# Substitutions in a minibinder against a putative pre-16S rRNA nuclease

The target was a putative pre-16S rRNA nuclease from Bacillota.

Target sequence: MQRVVGLDVGNKTIGVAVSDPLGLTAQGVTVLKRSQLTADVEAVINILERYQTQEVVIGLPLNMNGTKGPQAQVAEDFGAALQEQGIKISFIDERLTSVAAERVLLAGDVRRAKRKQVIDMLAAQLILEVYLQRRQAK

Starting binder: DDERRRAEYERRKRALLRIHRAIKAELVAALLRALRQGEDPDEANEKYQRENRRVNQLGRDLIVEIAQ

Here is the predicted structure of the unmutated complex.
């Protein structure tokens, strides 16, 4: 078995989480500050090399009615860039998780940047946990 | 008889994972509550990450044990 990396891809940051080697549990790792697509992809690839994996799951923030919005396009564009590098990409519809609701609850009042980093890291972990749970149910 | 043992293993695994997920959900709720109440985000996250690692390790250990 190999680890899986979970990503919460936004315009300014990428939350990162990783599974254990058995693919049973997830833990938040870091939040990357975005700069340019090529550099961001390299930063993620370096993390993948550190954890010896080629498998990534990305949260897909769809609108409530199932249509894609600008945030979903950002996640898909990043996923496509990773796929071009030979990385196995899966998407998890964020409506299947509580991560979307929790982000809304915390976004209502602008807080300190550190709170945002905590939420982005947690989001990546929750996305990965849903992926692992679905894989275990099969 | 092997079918019965496999079915019992799967039942125990599902029950354990359900409990494990419930415990993890409580940790997430506590973290979000702390952030909402204005607690220091770094301290709240450090406590959460420590507890999450502990609960993850316990879950892995129990799954491995029931597989044996």
């Amino acid at each position: 078995m190999q680890r899986v990396v979970g990503l919460d891809v936004g315009n300014k940051t990428i939350g990162v989480a990783v599974s254990d080697p058995l693919g049973l549990t997830a833990q938040g790792v870091t939040v990357l500050k975005r700069s340019q697509l090529t550099a961001d992809v390299e930063a993620v690839i370096n993390i993948l090399e550190r954890y010896q994996t080629q498998e990534v799951v990305i949260g897909l923030p769809l609108n409530m009615n199932g249509t894609k919005g600008p945030q979903a396009q950002v996640a898909e564009d990043f996923g496509a860039a990773l796929q071009e590098q030979g990385i196995k990409i899966s998407f998890i519809d964020e409506r299947l998780t509580s991560v979307a609701a929790e982000r809304v609850l915390l976004a209502g009042d602008v807080r300190r940047a550190k709170r945002k980093q905590v939420i982005d890291m947690l989001a990546a972990q929750l996305i990965l946990e849903v992926y692992l749970q679905r894989r275990q149910a099969k | 008889d092997d079918e019965r043992r496999r079915a019992e293993y799967e039942r125990r695994k599902r029950a354990l994972l359900r409990i494990h997920r419930a415990i993890k959900a409580e940790l997430v709720a506590a973290l979000l509550r702390a952030l909402r109440q204005g607690e220091d985000p770094d301290e709240a996250n450090e406590k959460y990450q420590r507890e999450n690692r502990r609960v993850n390790q316990l879950g892995r250990d129990l799954i491995v044990e029931i597989a044996q």

All structures and binding effects here were computed, not measured.

## 1. Leu32 and Arg53

Arginine in place of the binder's Leu32 (first helix), with glutamate in place of Arg53 (second helix), shifted predicted binding unfavorably. Arg32 formed a salt bridge with the target's Glu102 but gave up leucine's contact with Leu122, while Glu53 stopped packing against Gln27. The new charge pair apparently could not repay the lost packing.

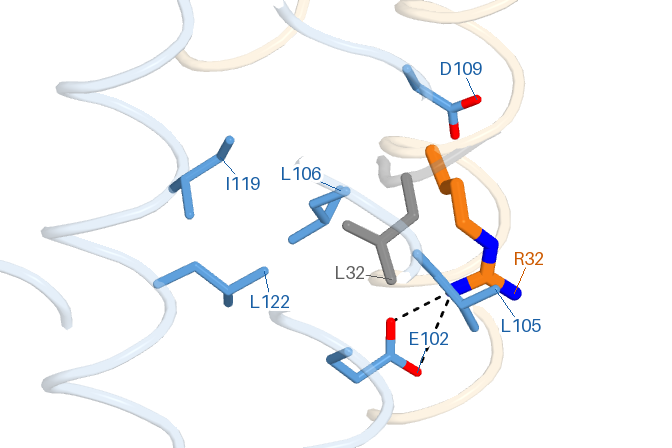
Arginine in place of Leu32 near Glu102 and Leu122, with the old side chain gray, the new one orange and target residues blue. Each close-up shows one of several predicted models, with close polar atoms joined by dashes; the discussion ignores those that don't recur across predictions.

## 2. Asn56

With lysine in place of Asn56, in the second helix, predicted affinity fell sharply. Asparagine had rested against the target's Thr25 and hydrogen-bonded to Gln27 and the Ala26 backbone. The variant had no reliable pose, suggesting that a long, charged chain could not replace that compact amide.

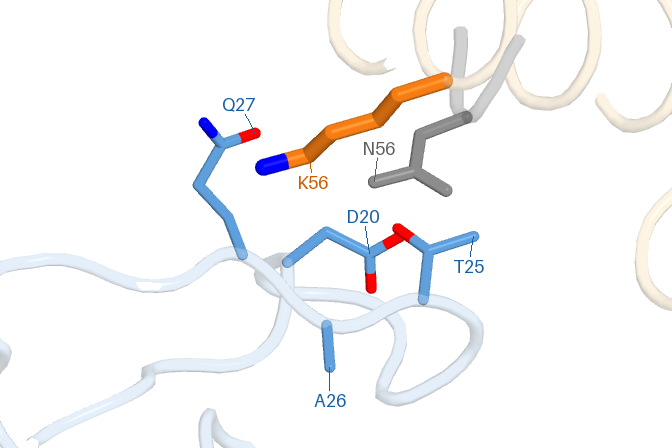
Lysine in place of Asn56, near the target's Thr25, Ala26 and Gln27.

## 3. Tyr48

Modelled affinity with histidine in place of Tyr48, in the second helix, stood above that of the working design. Tyrosine had packed against the target's Leu122 and hydrogen-bonded to Gln125; histidine only grazed them. However, the binder's Leu31 now reached Leu122 and its Gln49 gained a backbone hydrogen bond to Gln27, so the smaller ring may have let its neighbors settle. His48 was kept.

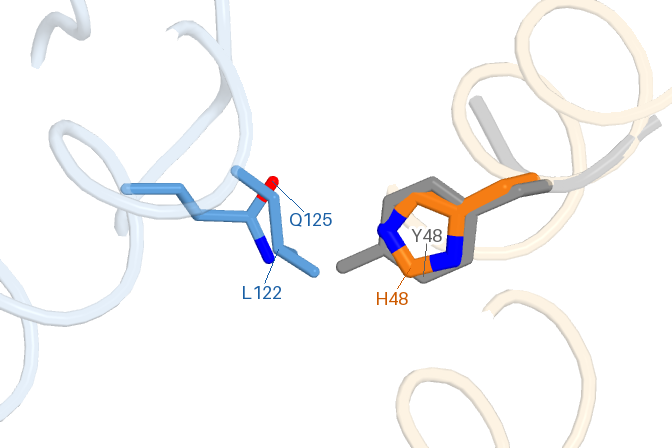
Histidine in place of Tyr48, beside the target's Leu122 and Gln125.

## 4. Asp42 and His48

The variant with asparagine in place of Asp42 and tryptophan in place of His48, both in the second helix, was dropped, with far weaker predicted binding. Neutral Asn42 lost the salt bridge to the target's Lys114. Tryptophan packed against Leu122 and Gln125, but both contacts gained with histidine vanished. Lost charge, added bulk or both could have been responsible.

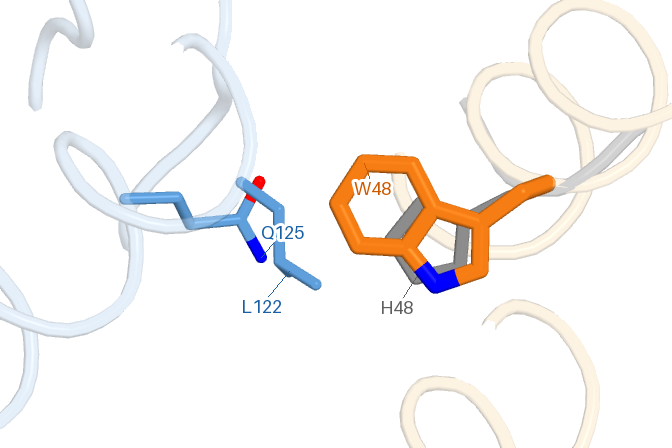
Tryptophan in place of His48, beside the target's Leu122 and Gln125.

## 5. Val28 and Val64

Alanine in place of Val28 (first helix) and isoleucine in place of Val64 (second helix) shifted computed binding favorably. Alanine still touched the target's Leu122 and Leu126, and isoleucine, like valine, only brushed Leu22. Elsewhere, the binder's Leu35 gained contact with Val118, and its Gln49 hydrogen-bonded to the target's Gly28 backbone, perhaps reflecting a closer fit. Both substitutions were carried forward.

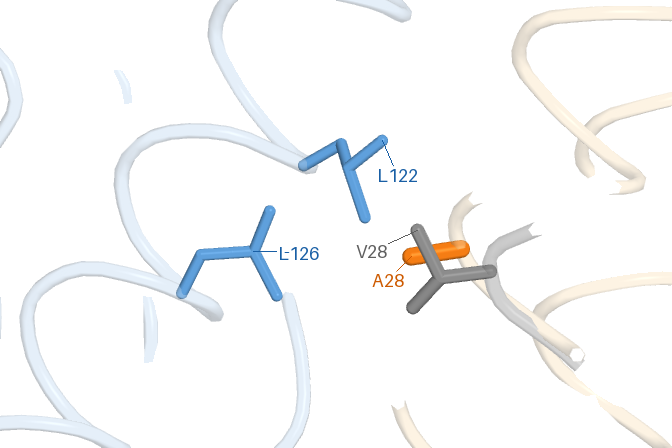
Alanine in place of Val28, near the target's Leu122 and Leu126.

## 6. Leu35 and Asn52

Predicted affinity went down steeply with arginine in place of Leu35 (first helix) and leucine in place of Asn52 (second helix). Leu35 had packed against the target's Arg115, Val118 and Ile119, while Asn52 had hydrogen-bonded to Ala26, Gln27 and Gln125. No dependable pose emerged. Either substitution could have been the mismatch: one brought positive charge toward Arg115, and the other removed a polar side chain from polar partners.

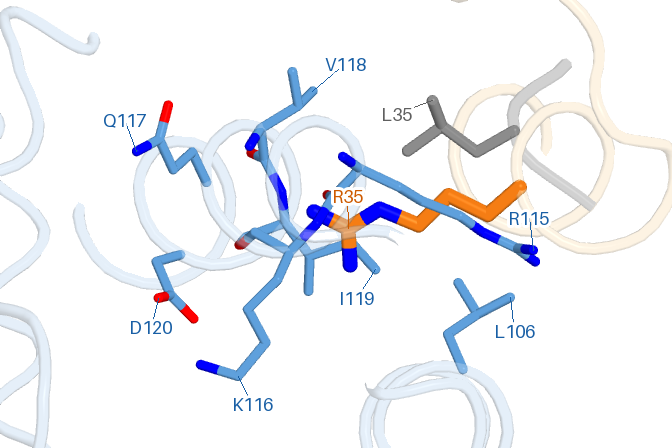
Arginine in place of Leu35, laid onto the earlier design's pose near the target's Arg115, Val118 and Ile119.

## 7. Leu32 and Asn45

With isoleucine in place of Leu32 and tyrosine in place of Asn45, in the second helix, modelled affinity stood below the working design's. Isoleucine traded the target's Val99 for Leu106, and tyrosine added Met121 to asparagine's contact with Val118. But the binder's Lys24 and Arg53 lost their hold on the target's Ala26 and Gln27, possibly outweighing the added packing.

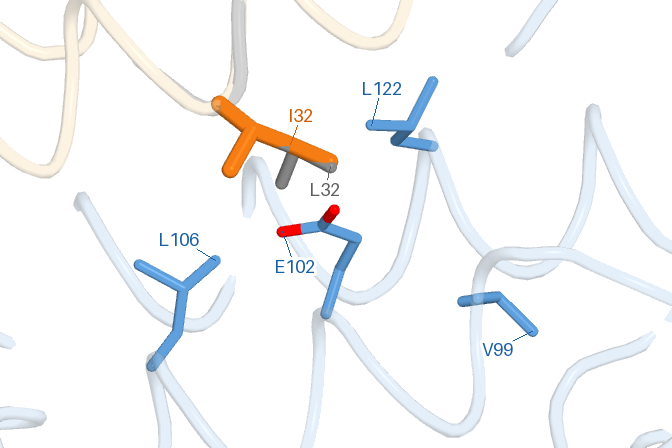
Isoleucine in place of Leu32, among the target's Val99, Glu102, Leu106 and Leu122.

## 8. Asn56

The variant with serine in place of Asn56 was rejected, its predicted binding much weaker. Serine hydrogen-bonded to the target's Thr25 but lost Ala26 and Gln27, and hydrogen bonds from the binder's Lys24, Asn52 and Arg53 also disappeared. Being small and polar was not enough; asparagine's amide seemed to anchor a wider network.

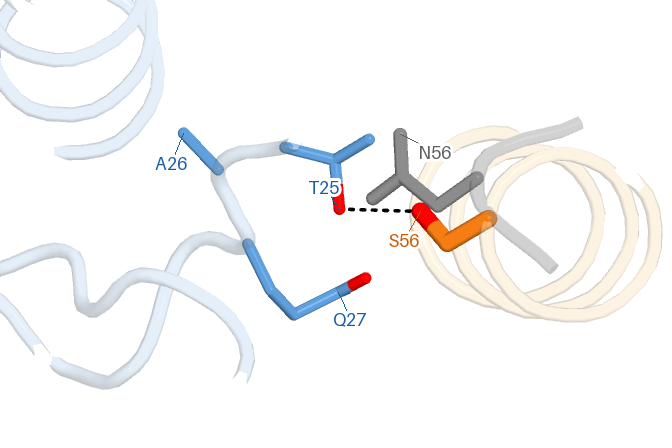
Serine in place of Asn56, beside the target's Thr25, Ala26 and Gln27.

## 9. Leu31

Isoleucine in place of Leu31, in the first helix, moved predicted binding the unfavorable way. Leucine had touched the target's Val118 and Leu122; isoleucine kept only Leu122, which the binder's Ala28 no longer reached. Branching nearer the backbone probably fitted this hydrophobic surface less well.

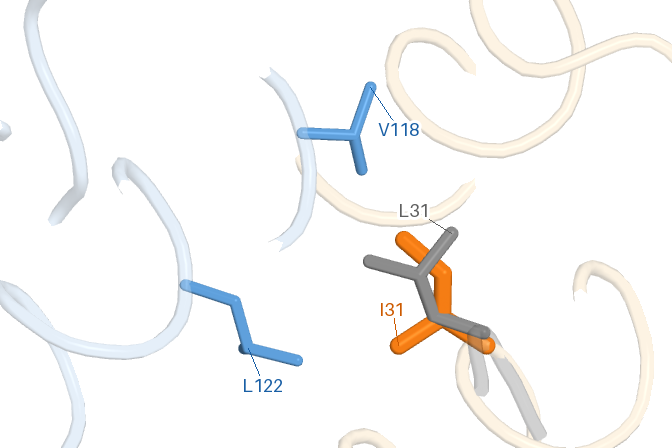
Isoleucine in place of Leu31, near the target's Val118 and Leu122.

## 10. Leu35 and Asn52

Computed affinity dropped a long way with methionine in place of Leu35 and proline in place of Asn52. With no trustworthy pose, neither leucine's packing nor asparagine's hydrogen bonds had a clear replacement. Proline tends to disrupt helices, making it a plausible cause, though methionine was not tested separately.

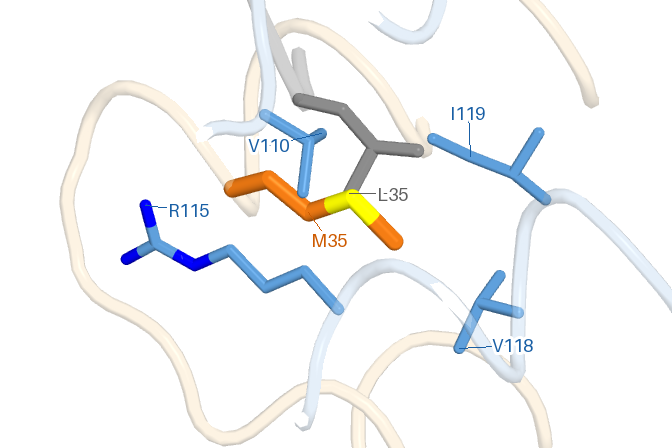
Methionine in place of Leu35, near the target's Arg115, Val118 and Ile119.

## 11. His48 and Asn52

Predicted affinity with tyrosine in place of His48 and serine in place of Asn52 came out below the working design's. Tyrosine kept the hydrogen bond histidine had by then formed with the target's Gln125, and packed against Leu122, but the binder's Leu31 lost Leu122, as it had alongside tryptophan. Serine retained only asparagine's bond to Gln27. The larger ring may again have crowded its neighbors.

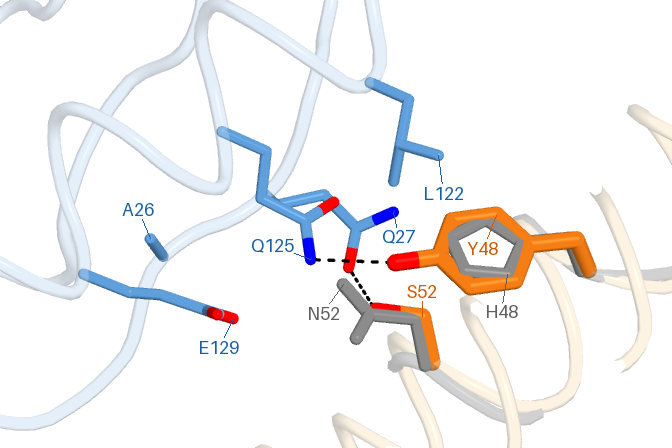
Tyrosine in place of His48 and serine in place of Asn52, near the target's Gln27, Leu122 and Gln125.

## 12. Gln49 and Arg53

The variant with asparagine in place of Gln49 and glutamate in place of Arg53, both in the second helix, was set aside for weaker modelled binding. The shorter Asn49 still bonded to the target's Gln27 but missed the Gly28 backbone. Glu53 hardly met Gln27, which arginine had packed against. Both changes probably loosened the hold on this strand.

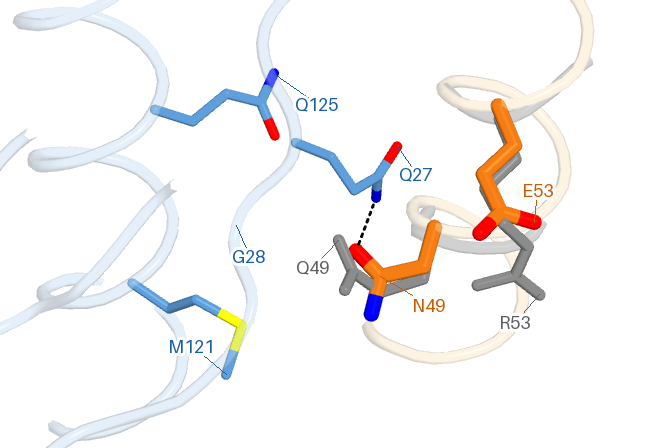
Asparagine in place of Gln49 and glutamate in place of Arg53, near the target's Gln27 and Gly28.

## 13. Leu17 and Asn56

Isoleucine in place of Leu17 (first helix) and histidine in place of Asn56 shifted predicted binding very unfavorably. Leu17 had rested against the target's Gln136, and Asn56 against Thr25 through Gln27, but the variant could not be placed with confidence. Earlier results at position 56 made histidine the likelier cause, without proving it.

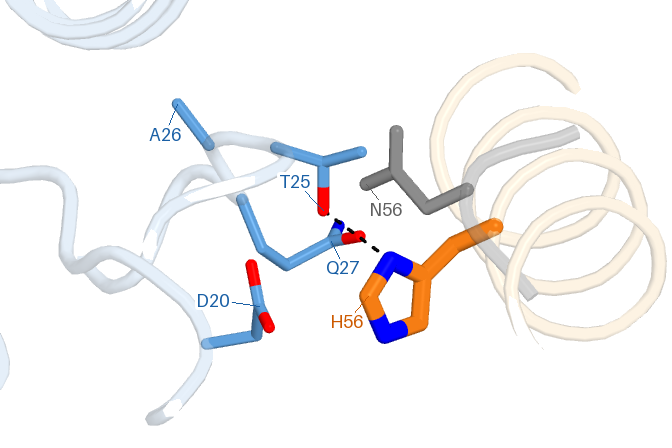
Histidine in place of Asn56, near the target's Thr25, Ala26 and Gln27.

## 14. Asn52 and Arg60

Predicted affinity went up with serine in place of Asn52 and isoleucine in place of Arg60, in the second helix. Serine again bonded only to the target's Gln27. Arginine had touched Asp20 and Leu24 and hydrogen-bonded to Thr25; isoleucine packed against Asp20 and Thr25. The binder's His20 also gained Thr25, and its Lys24 packed against Glu129. Snugger packing may have offset the lost hydrogen bonds, though neither substitution was isolated. Both joined the working design.

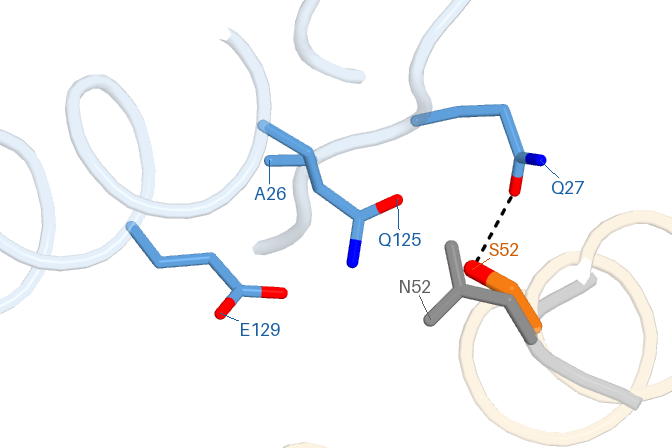
Serine in place of Asn52, near the target's Ala26, Gln27 and Gln125.

## 15. Leu35

With phenylalanine in place of Leu35, computed affinity stood lower than the working design's. The ring touched the same target residues, Arg115, Val118 and Ile119, but the binder's Leu31 lost Leu122. The extra bulk may have propped the helix away.

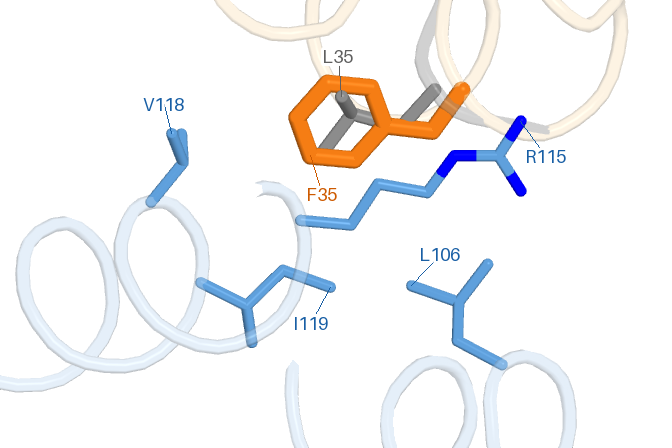
Phenylalanine in place of Leu35, against the target's Arg115, Val118 and Ile119.

## 16. Ile60 and Ile63

The variant with aspartate in place of Ile60 and lysine in place of Ile63, late in the second helix, was discarded, with far poorer predicted binding. Where isoleucine had packed, Asp60 put negative charge close to the target's Asp20, probably causing repulsion. Lys63 still touched Leu24, but brought a charge to a hydrophobic contact.

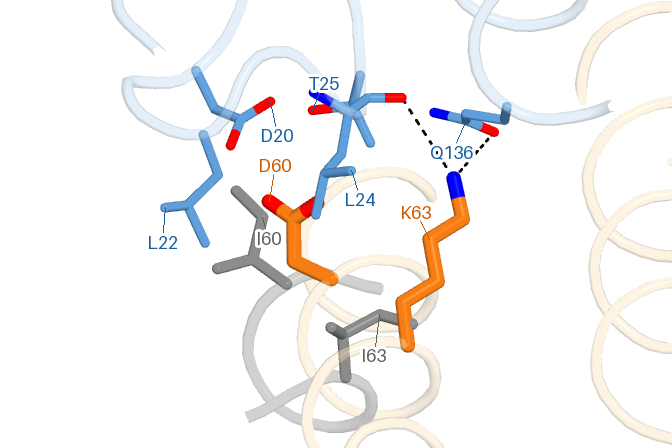
Aspartate in place of Ile60 and lysine in place of Ile63, near the target's Asp20, Leu24 and Thr25.

## 17. Leu35 and Gln49

Phenylalanine in place of Leu35, with methionine in place of Gln49, shifted modelled binding unfavorably. Phenylalanine kept leucine's partners and added a backbone hydrogen bond to the target's Arg115, but the binder's Leu31 again lost Leu122. Methionine exchanged hydrogen bonds to the target's Gln27 and Gly28 for packing against Met121, which did not rescue the ring.

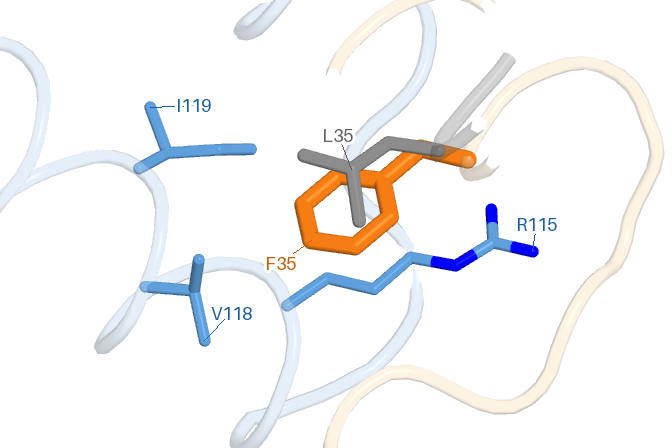
Phenylalanine in place of Leu35, beside the target's Arg115, Val118 and Ile119.

## 18. Leu17 and Arg36

Predicted affinity declined with glutamine in place of Leu17 and methionine in place of Arg36, both in the first helix. Glutamine hydrogen-bonded to the target's Gln136 instead of packing against it, while the binder's Arg21 lost its own bond there. Methionine touched Leu106 but surrendered the salt bridge to Glu102. Either exchange may have cost more than it returned.

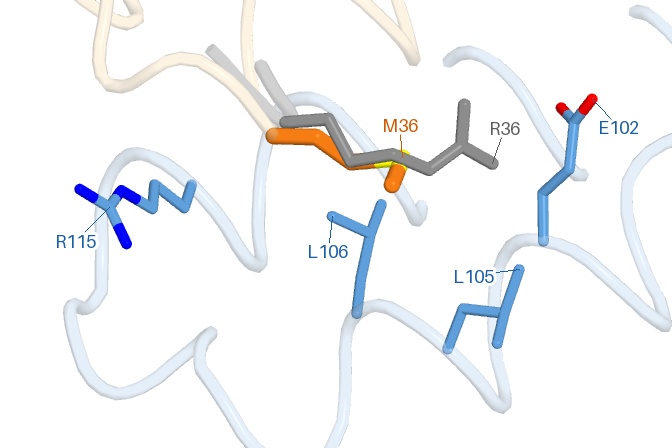
Methionine in place of Arg36, near the target's Glu102 and Leu106.

## What the target wants from a binder

The best design was variant 14, carrying Ala28, His48, Ser52, Ile60 and Ile64, with predicted binding far better than the starting design's.

Final binder: DDERRRAEYERRKRALLRIHRAIKAELAAALLRALRQGEDPDEANEKHQRESRRVNQLGIDLIIEIAQ

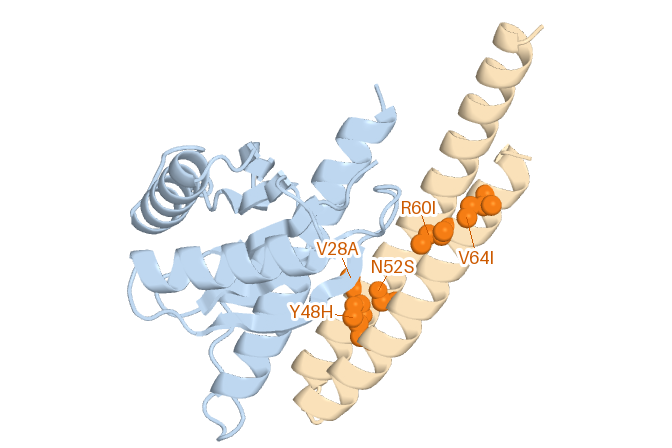
The final complex, with the target pale blue, the binder pale orange and side chains that differ from the start as orange spheres.

Along the target's helices, the predictions favored modest aliphatic side chains: the binder's Ala28, Leu31, Leu32 and Leu35, covering Val118, Ile119 and Leu122. Isoleucine at 31 and phenylalanine at 35 each hurt alone, and histidine did better than tyrosine at 48. Around this patch, the favored design paired Lys24, Arg36 and Asp42 with the target's Glu129, Glu102 and Lys114.

Along the target's Ala26 to Gly28 strand, the predictions favored polar partners: the binder's Gln49, Arg53 and above all Asn56, where every replacement tried fared much worse. Position 52 accommodated serine alongside Ile60. Against the target's Asp20 to Thr25 loop, they favored isoleucines at binder positions 60, 63 and 64, though none was tested alone.

The predictions argued against replacing Asn56, crowding Leu31 with large rings and placing negative charge beside the target's Asp20. More tentatively, they disfavored proline within the second helix and trading hydrogen bonds or salt bridges for stray hydrophobic contacts.